Researcher: The surface this nanobody covers is a patch of helices and adjoining loops on a VapC family PIN domain ribonuclease from Burkholderiales.

The target sequence: MVADSGPLLALFNSADHWHLRVLGWLQANAQATLLTTWPVLTEVCALLTRRVGNAAALDFLRWGQRGGFTLDAPTPQALPDALAQVLQISERFHDLPFDLADASVAQAAARLGLRHGWALRHVLRDGWLS

The starting nanobody: QVQLQESGGGLVQAGDSLRLSCTTSGSSFGLMRMGWFRQAPGEEREFGASINLYLRTNYADSVKGRFTISRDNAKNTVYLQMNSLKAEDTAVYYCAAGFDLSSTLESEYDYWGQGTQVTVSS

Predicted complex (target, then binder):
């Protein structure tokens, strides 16, 4: 399952309206493998630092280092194609609040054939990227 | 920034029960693996028990069946229920927190409390 920034932010901010719901989902889905992207990491760390404090961003990274999520990292040979796909997706949605983190999740999901993403509005599993 | 505070230690008689508590500051408690370690005078700190975010537990053989670890995510608190206490259980008990799913190694815990003394007299 590819995780975007929303659920990851909610996990590491106990004041987030979604915190307990996202945590409860994670606890109920122990077998789920969370995959995310470097742009998502950058966004989550920046927002956690601003909203909670640097300690929360470091805890997020520790969680990932210890297996909380895995990173989608293209090989050097695949990087030009991955970048081209991110650009193509970003151009397709240029009129929307659709940033690099969103594009990276969409690219990873398409490349891996994943139909469902983990987003705040998908706690009930309505579909990926919706 | 995460801070751990133990409570509930004291002096008891062999065969008695005690319940230790550890409260956690910060926003990451629900994701953490919480653990209890202990250190008797002149000995190295040893693993006692742990509970992860999925509520899966591990116990050292020396306490299995007598100690029970549990957590309350709403109160950011982990508990150690210690039953049938023995003189050998006399130690400083430390609360610890980390993000590994199943580790008994103290090097894999990122945050530590100051400890609480448990003394079991015969």
């Amino acid at each position: 399952m590819v995780a975007d920034s929303g659920p990851l932010l909610a996990l590491f901010n106990s004041a987030d309206h979604w915190h307990l719901r996202v945590l409860g989902w994670l606890q109920a889905n122990a077998q789920a493998t969370l995959l995310t992207t470097w742009p998502v990491l950058t966004e989550v760390c920046a927002l956690l630092t601003r909203r909670v404090g640097n300690a929360a961003a470091l805890d997020f990274l520790r969680w990932g280092q210890r297996g909380g999520f895995t990173l989608d990292a293209p090989t050097p040979q695949a990087l030009p194609d991955a970048l081209a796909q991110v650009l193509q997706i970003s151009e397709r949605f240029h009129d929307l609040p659709f940033d690099l983190a969103d594009a990276s999740v969409a690219q990873a999901a398409a490349r891996l054939g994943l139909r469902h993403g983990w987003a705040l509005r998908h706690v009930l599993r309505d579909g990926w990227l919706s | 920034q995460v801070q751990l505070q133990e409570s509930g230690g004291g002096l008891v008689q062999a065969g008695d029960s005690l319940r230790l508590s550890c409260t956690t500051s910060g926003s990451s408690f629900g994701l953490m693996r919480m653990g209890w370690f202990r250190q008797a005078p002149g000995e190295e700190r040893e693993f006692g028990a742990s509970i992860n975010l999925y509520l899966r537990t591990n116990y050292a053989d020396s306490v299995k069946g007598r100690f029970t670890i549990s957590r309350d995510n709403a109160k950011n608190t982990v508990y150690l229920q210690m039953n049938s206490l023995k003189a050998e259980d006399t130690a400083v008990y430390y609360c610890a927190a980390g993000f590994d799913l199943s580790s008994t190694l103290e090097s894999e815990y990122d945050y530590w409390g100051q400890g609480t003394q448990v003394t079991v007299s015969s």

Modeller: Nothing here is measured; every structure and outcome is a prediction. Numbering is sequential along each chain, with no antibody scheme. Each candidate edits the incumbent, the best binder so far, and is compared with it.

Researcher: I'm curious whether F99D, in CDR3, leaves the target bound more firmly.

Modeller: No, far less firmly, by prediction. Binder F99 lies against target D59, R62, W63 and R66, and with aspartate no reliable complex emerges. It probably gives up the ring's packing while bringing a negative charge near target D59.

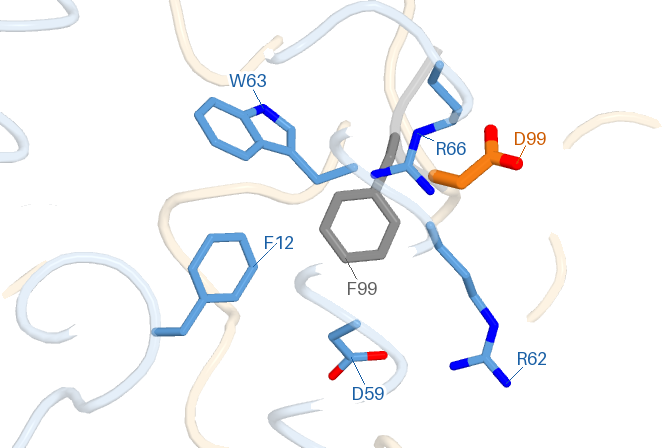
F99D, old side chain gray and new orange, with target F12, D59, R62, W63 and R66 in blue. Throughout, dashed lines are the polar contacts of just the one model drawn; the text counts only contacts that most of the models share.

Researcher: Suppose someone swaps in G30S, in CDR1. Is that an upgrade?

Modeller: Yes, a predicted upgrade, and it becomes the incumbent. Glycine only grazes target L23 and Q27, whereas serine rests against L23, perhaps filling a small gap. Elsewhere, binder E108 gains a salt bridge to target R66, and binder L31 loses contact with target W63.

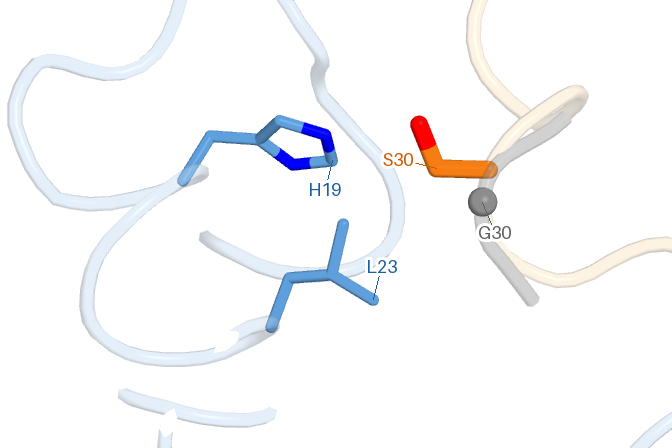
G30S beside target H19 and L23.

Researcher: Is D100Y, in CDR3, a gain-of-affinity edit?

Modeller: No, predicted affinity falls steeply. The aspartate touches target R66 and pairs with its charge, while the tyrosine candidate cannot be placed with confidence. Lost charge or added bulk could be responsible.

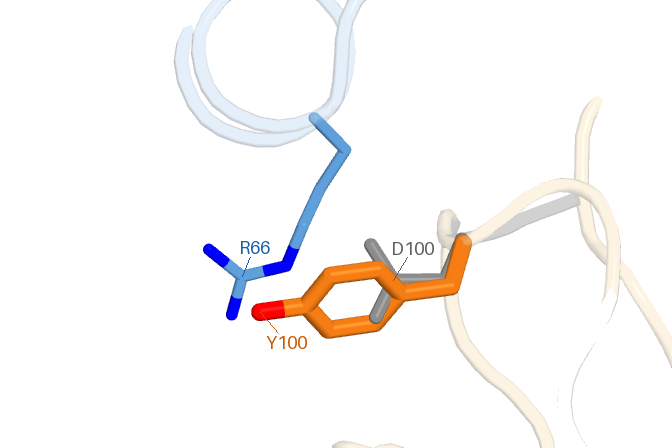
D100Y beside target R66.

Researcher: Does Y54L, in CDR2, give a firmer hold?

Modeller: No, the modelled hold is weaker. Leucine meets target Q27 and A30 just as tyrosine does, though binder Y111 stops packing against target D59. The local contacts don't explain the decline.

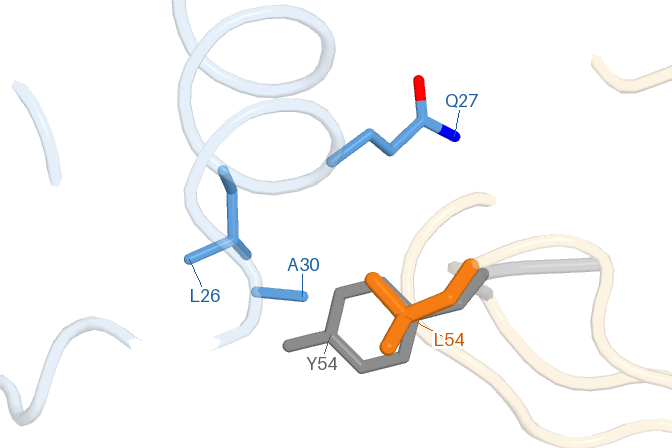
Y54L with target L26, Q27 and A30.

Researcher: Would L31F in CDR1, together with L53Y in CDR2, be an upgrade?

Modeller: No, a large predicted downgrade, with no dependable binding arrangement. In the incumbent, L31 sits against target L11 and F12, while L53 touches target L26 and hydrogen-bonds through its backbone to target Q27. Larger rings may crowd these sites, but this candidate cannot separate the edits.

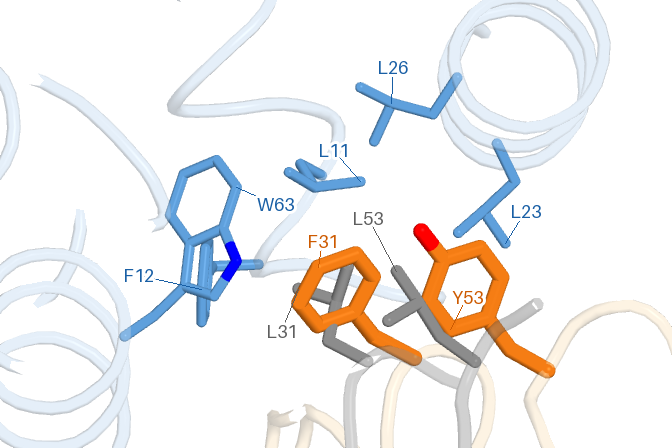
L31F and L53Y with target L11, F12, L23, L26 and W63.

Researcher: Does pairing Y54I with F99T gain affinity?

Modeller: No, computed affinity drops sharply, and the binder's placement is uncertain. Smaller, branched side chains replace two rings, one against target Q27 and A30, the other against target D59, R62, W63 and R66. Lost packing at either site could contribute.

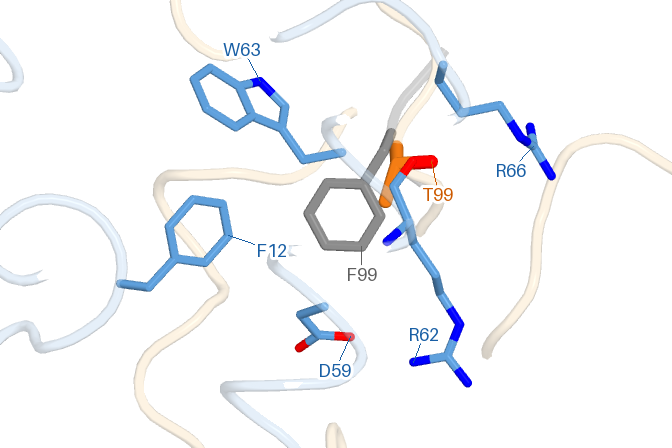
F99T laid onto the earlier design's pose, with target F12, D59, R62, W63 and R66.

Researcher: Is the target held more firmly with D110Q, in CDR3?

Modeller: No, much less firmly in the prediction. Aspartate touches target R62 and forms a salt bridge with R66; neutral glutamine keeps no steady contact. Binder L53, E108 and Y111 also lose contacts, suggesting that letting go here loosens the wider interface.

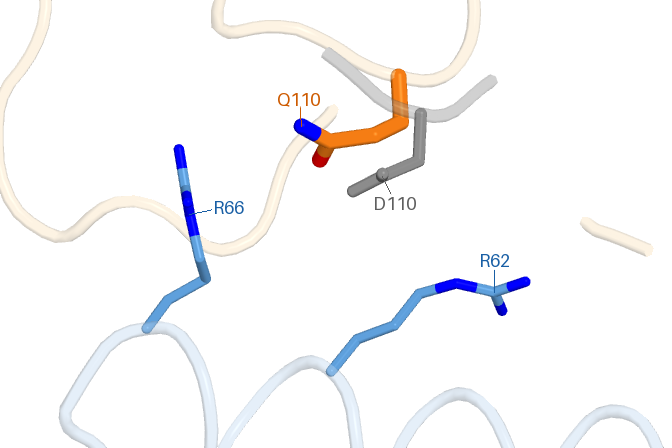
D110Q with target R62 and R66.

Researcher: Suppose S27A goes into CDR1. An upgrade?

Modeller: No, a predicted downgrade. Serine hydrogen-bonds to the backbone of target F12 and touches N13. Alanine lacks the hydroxyl and merely brushes target F12 and S14, so it seems to offer nothing in exchange.

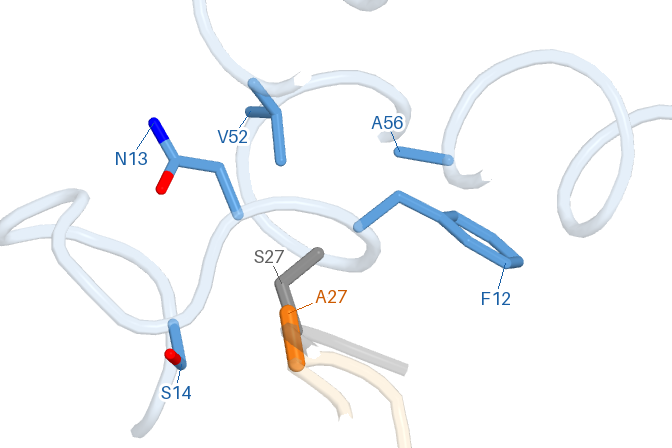
S27A with target F12, N13, S14, V52 and A56.

Researcher: Is S27H a gain-of-affinity edit?

Modeller: No, predicted affinity is about unchanged, so serine stays. Histidine gives up the bond to target F12, but contacts target N13, S14 and V52 and hydrogen-bonds to the backbone and side chain of S14. The trade appears even.

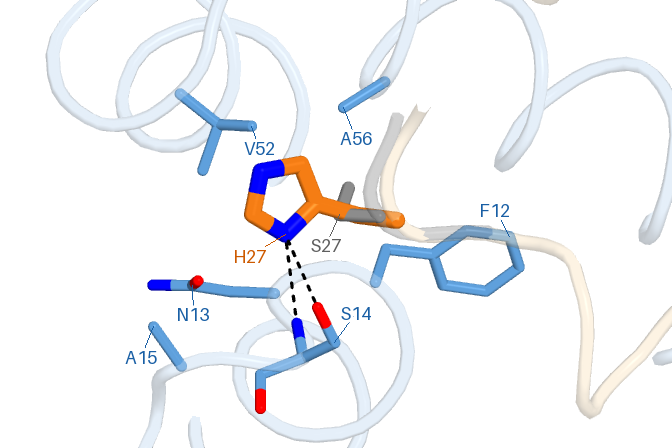
S27H with target F12, N13, S14, A15, V52 and A56.

Researcher: I wonder whether L31F alone binds more firmly.

Modeller: No, far less firmly, as modelled. Leucine's fit against target L11 and F12 gives way to an uncertain complex, plausibly because the ring is too bulky. This edit could by itself account for the earlier result with L53Y.

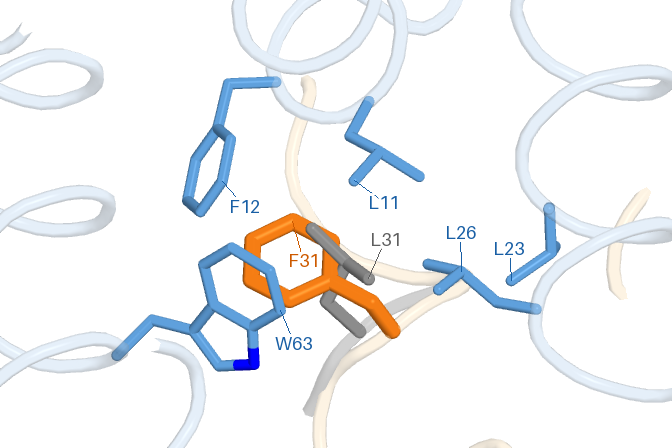
L31F with target L11, F12, L23, L26 and W63.

Researcher: Would swapping in S27V be an upgrade?

Modeller: No, a severe predicted downgrade, without a trustworthy pose. Valine cannot make serine's side-chain bond to the backbone of target F12. Histidine does without that bond too, however, so its loss doesn't explain the size of the drop.

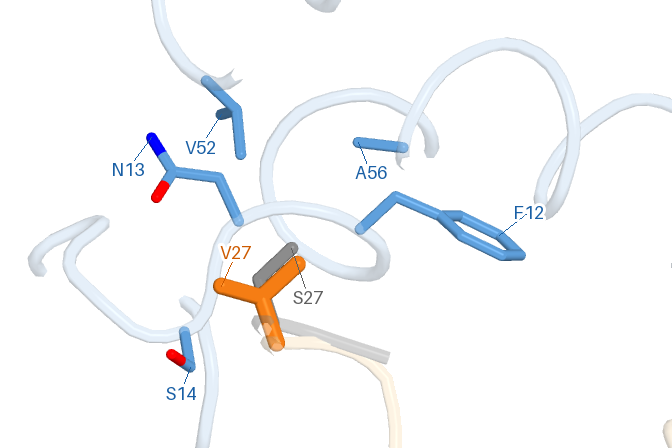
S27V with target F12, N13, S14, V52 and A56.

Researcher: Does L31I raise affinity?

Modeller: Yes, predicted affinity improves, and the edit is kept. Isoleucine retains leucine's contacts with target L11 and F12 and adds W63, while binder Y54 gains target L26. The two side chains are equally large and both hydrophobic, so the different branching probably fits better.

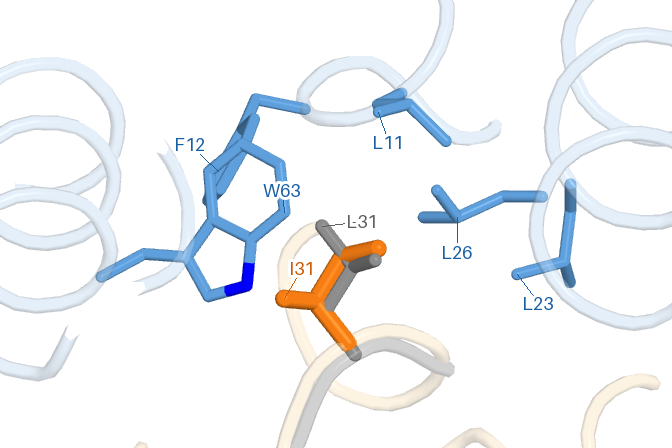
L31I with target L11, F12, L23, L26 and W63.

Researcher: On this new incumbent, does F99D tighten the hold?

Modeller: No, the expected hold is again far weaker, with no convincing pose. The ring's packing against target D59, R62, W63 and R66 apparently still matters.

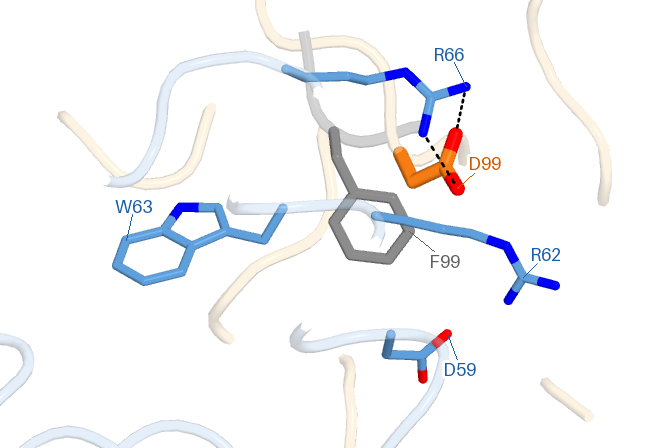
F99D with target D59, R62, W63 and R66.

Researcher: Suppose S27T and S28Y enter CDR1 together. Is that an upgrade?

Modeller: Yes, a predicted upgrade, and both carry forward. Threonine keeps the bond to the backbone of target F12, touches N13 and adds a backbone-to-backbone bond with S14. Tyrosine preserves serine's packing and hydrogen bond with target D59 while reaching F12 and A56. Binder D110 gains a salt bridge to target R62, though binder F99 loses target R66 and binder Y111 loses its bond to R62. Broader coverage may explain the gain, but neither edit can take sole credit.

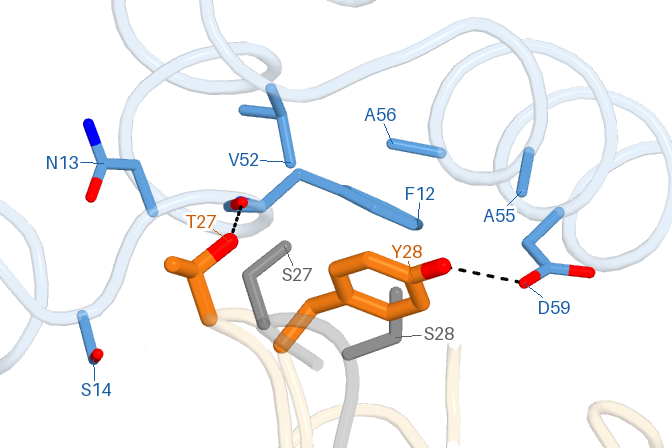
S27T and S28Y with target F12, N13, S14, V52, A55, A56 and D59.

Researcher: Is F99H a gain-of-affinity edit?

Modeller: No, it greatly reduces computed affinity. Histidine keeps phenylalanine's contacts with target D59, R62 and W63, even adding a hydrogen bond to D59. But binder T27 trades target F12 and N13 for another bond to S14, and binder D110 loses its bridge to target R62. A more polar ring may suit this site poorly.

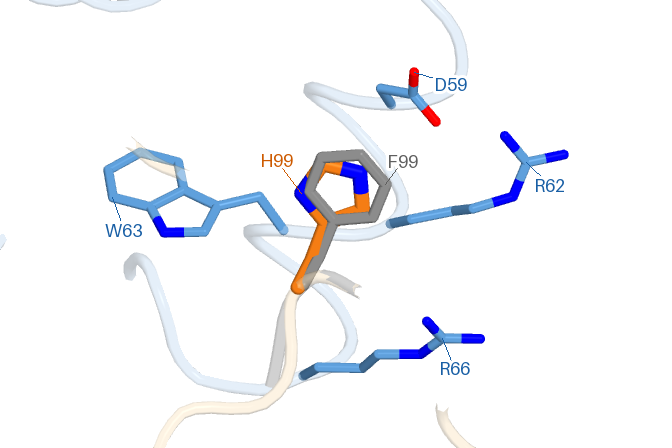
F99H with target D59, R62, W63 and R66.

Researcher: Does T27V leave the target bound more firmly?

Modeller: No, about as firmly by prediction, and threonine stays. Valine loses the bond to target F12, but keeps N13 and the S14 backbone bond, adding target V52 and another bond from its own backbone to S14. Valine's earlier cost is absent, perhaps because the binder now carries Y28 and I31.

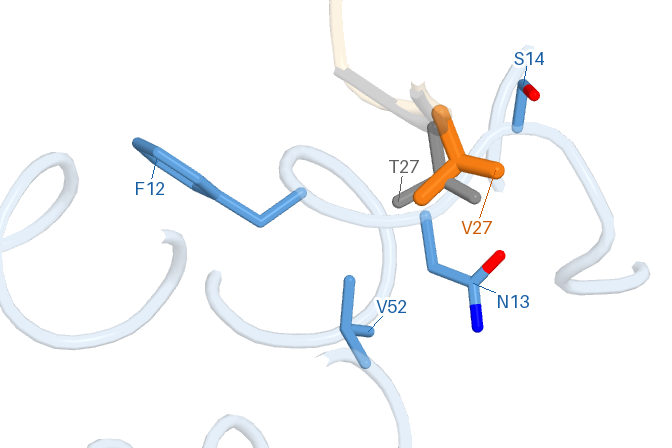
T27V with target F12, N13, S14 and V52.

Researcher: Would I31E be an upgrade?

Modeller: No, a major downgrade in the model, leaving no reliable placement. Isoleucine nestles against target L11, F12 and W63, and burying a charge among those hydrophobic side chains is probably costly.

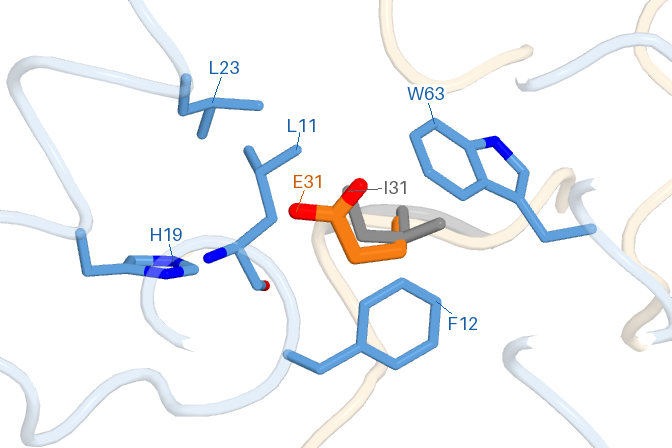
I31E laid onto the earlier design's pose, with target L11, F12, H19, L23 and W63.

Researcher: Does D110W improve affinity?

Modeller: No, predicted affinity is roughly level, so aspartate stays. Salt bridges to target R62 and R66 give way to packing against R62, and binder E108 loses its backbone bond to R66. A broad ring against arginine may compensate in a way glutamine cannot.

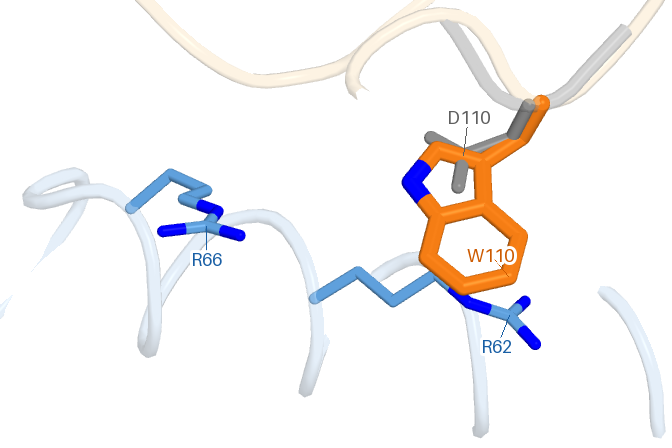
D110W with target R62 and R66.

Researcher: Which design comes out best overall?

Modeller: The one carrying S27T, S28Y, G30S and L31I. It is predicted to bind far better than the start, with moderate confidence in its interface.

Its sequence: QVQLQESGGGLVQAGDSLRLSCTTSGTYFSIMRMGWFRQAPGEEREFGASINLYLRTNYADSVKGRFTISRDNAKNTVYLQMNSLKAEDTAVYYCAAGFDLSSTLESEYDYWGQGTQVTVSS

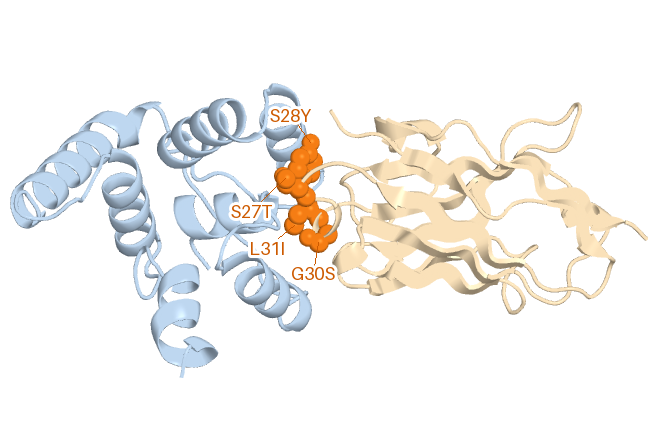
The final complex, target pale blue and binder pale orange, with side chains changed from the start as orange spheres.

Researcher: What does this target want from a binder?

Modeller: In CDR1, the predictions favor isoleucine at 31 against target L11, F12 and W63, serine at 30 beside target H19 and L23, and the T27 and Y28 pair spanning target F12 to S14, A56 and D59. Binder position 27 can accept other side chains that keep hold of that loop, depending on its neighbors. In CDR2, tyrosine is preferred to leucine at 54.

In CDR3, they favor phenylalanine at 99 against target W63, with acidic residues at 100, 108 and 110 facing target R62 or R66, although tryptophan serves about as well at 110. They argue against phenylalanine or glutamate at 31, alanine at 27, tyrosine at 100, glutamine at 110, and polar or charged replacements at 99.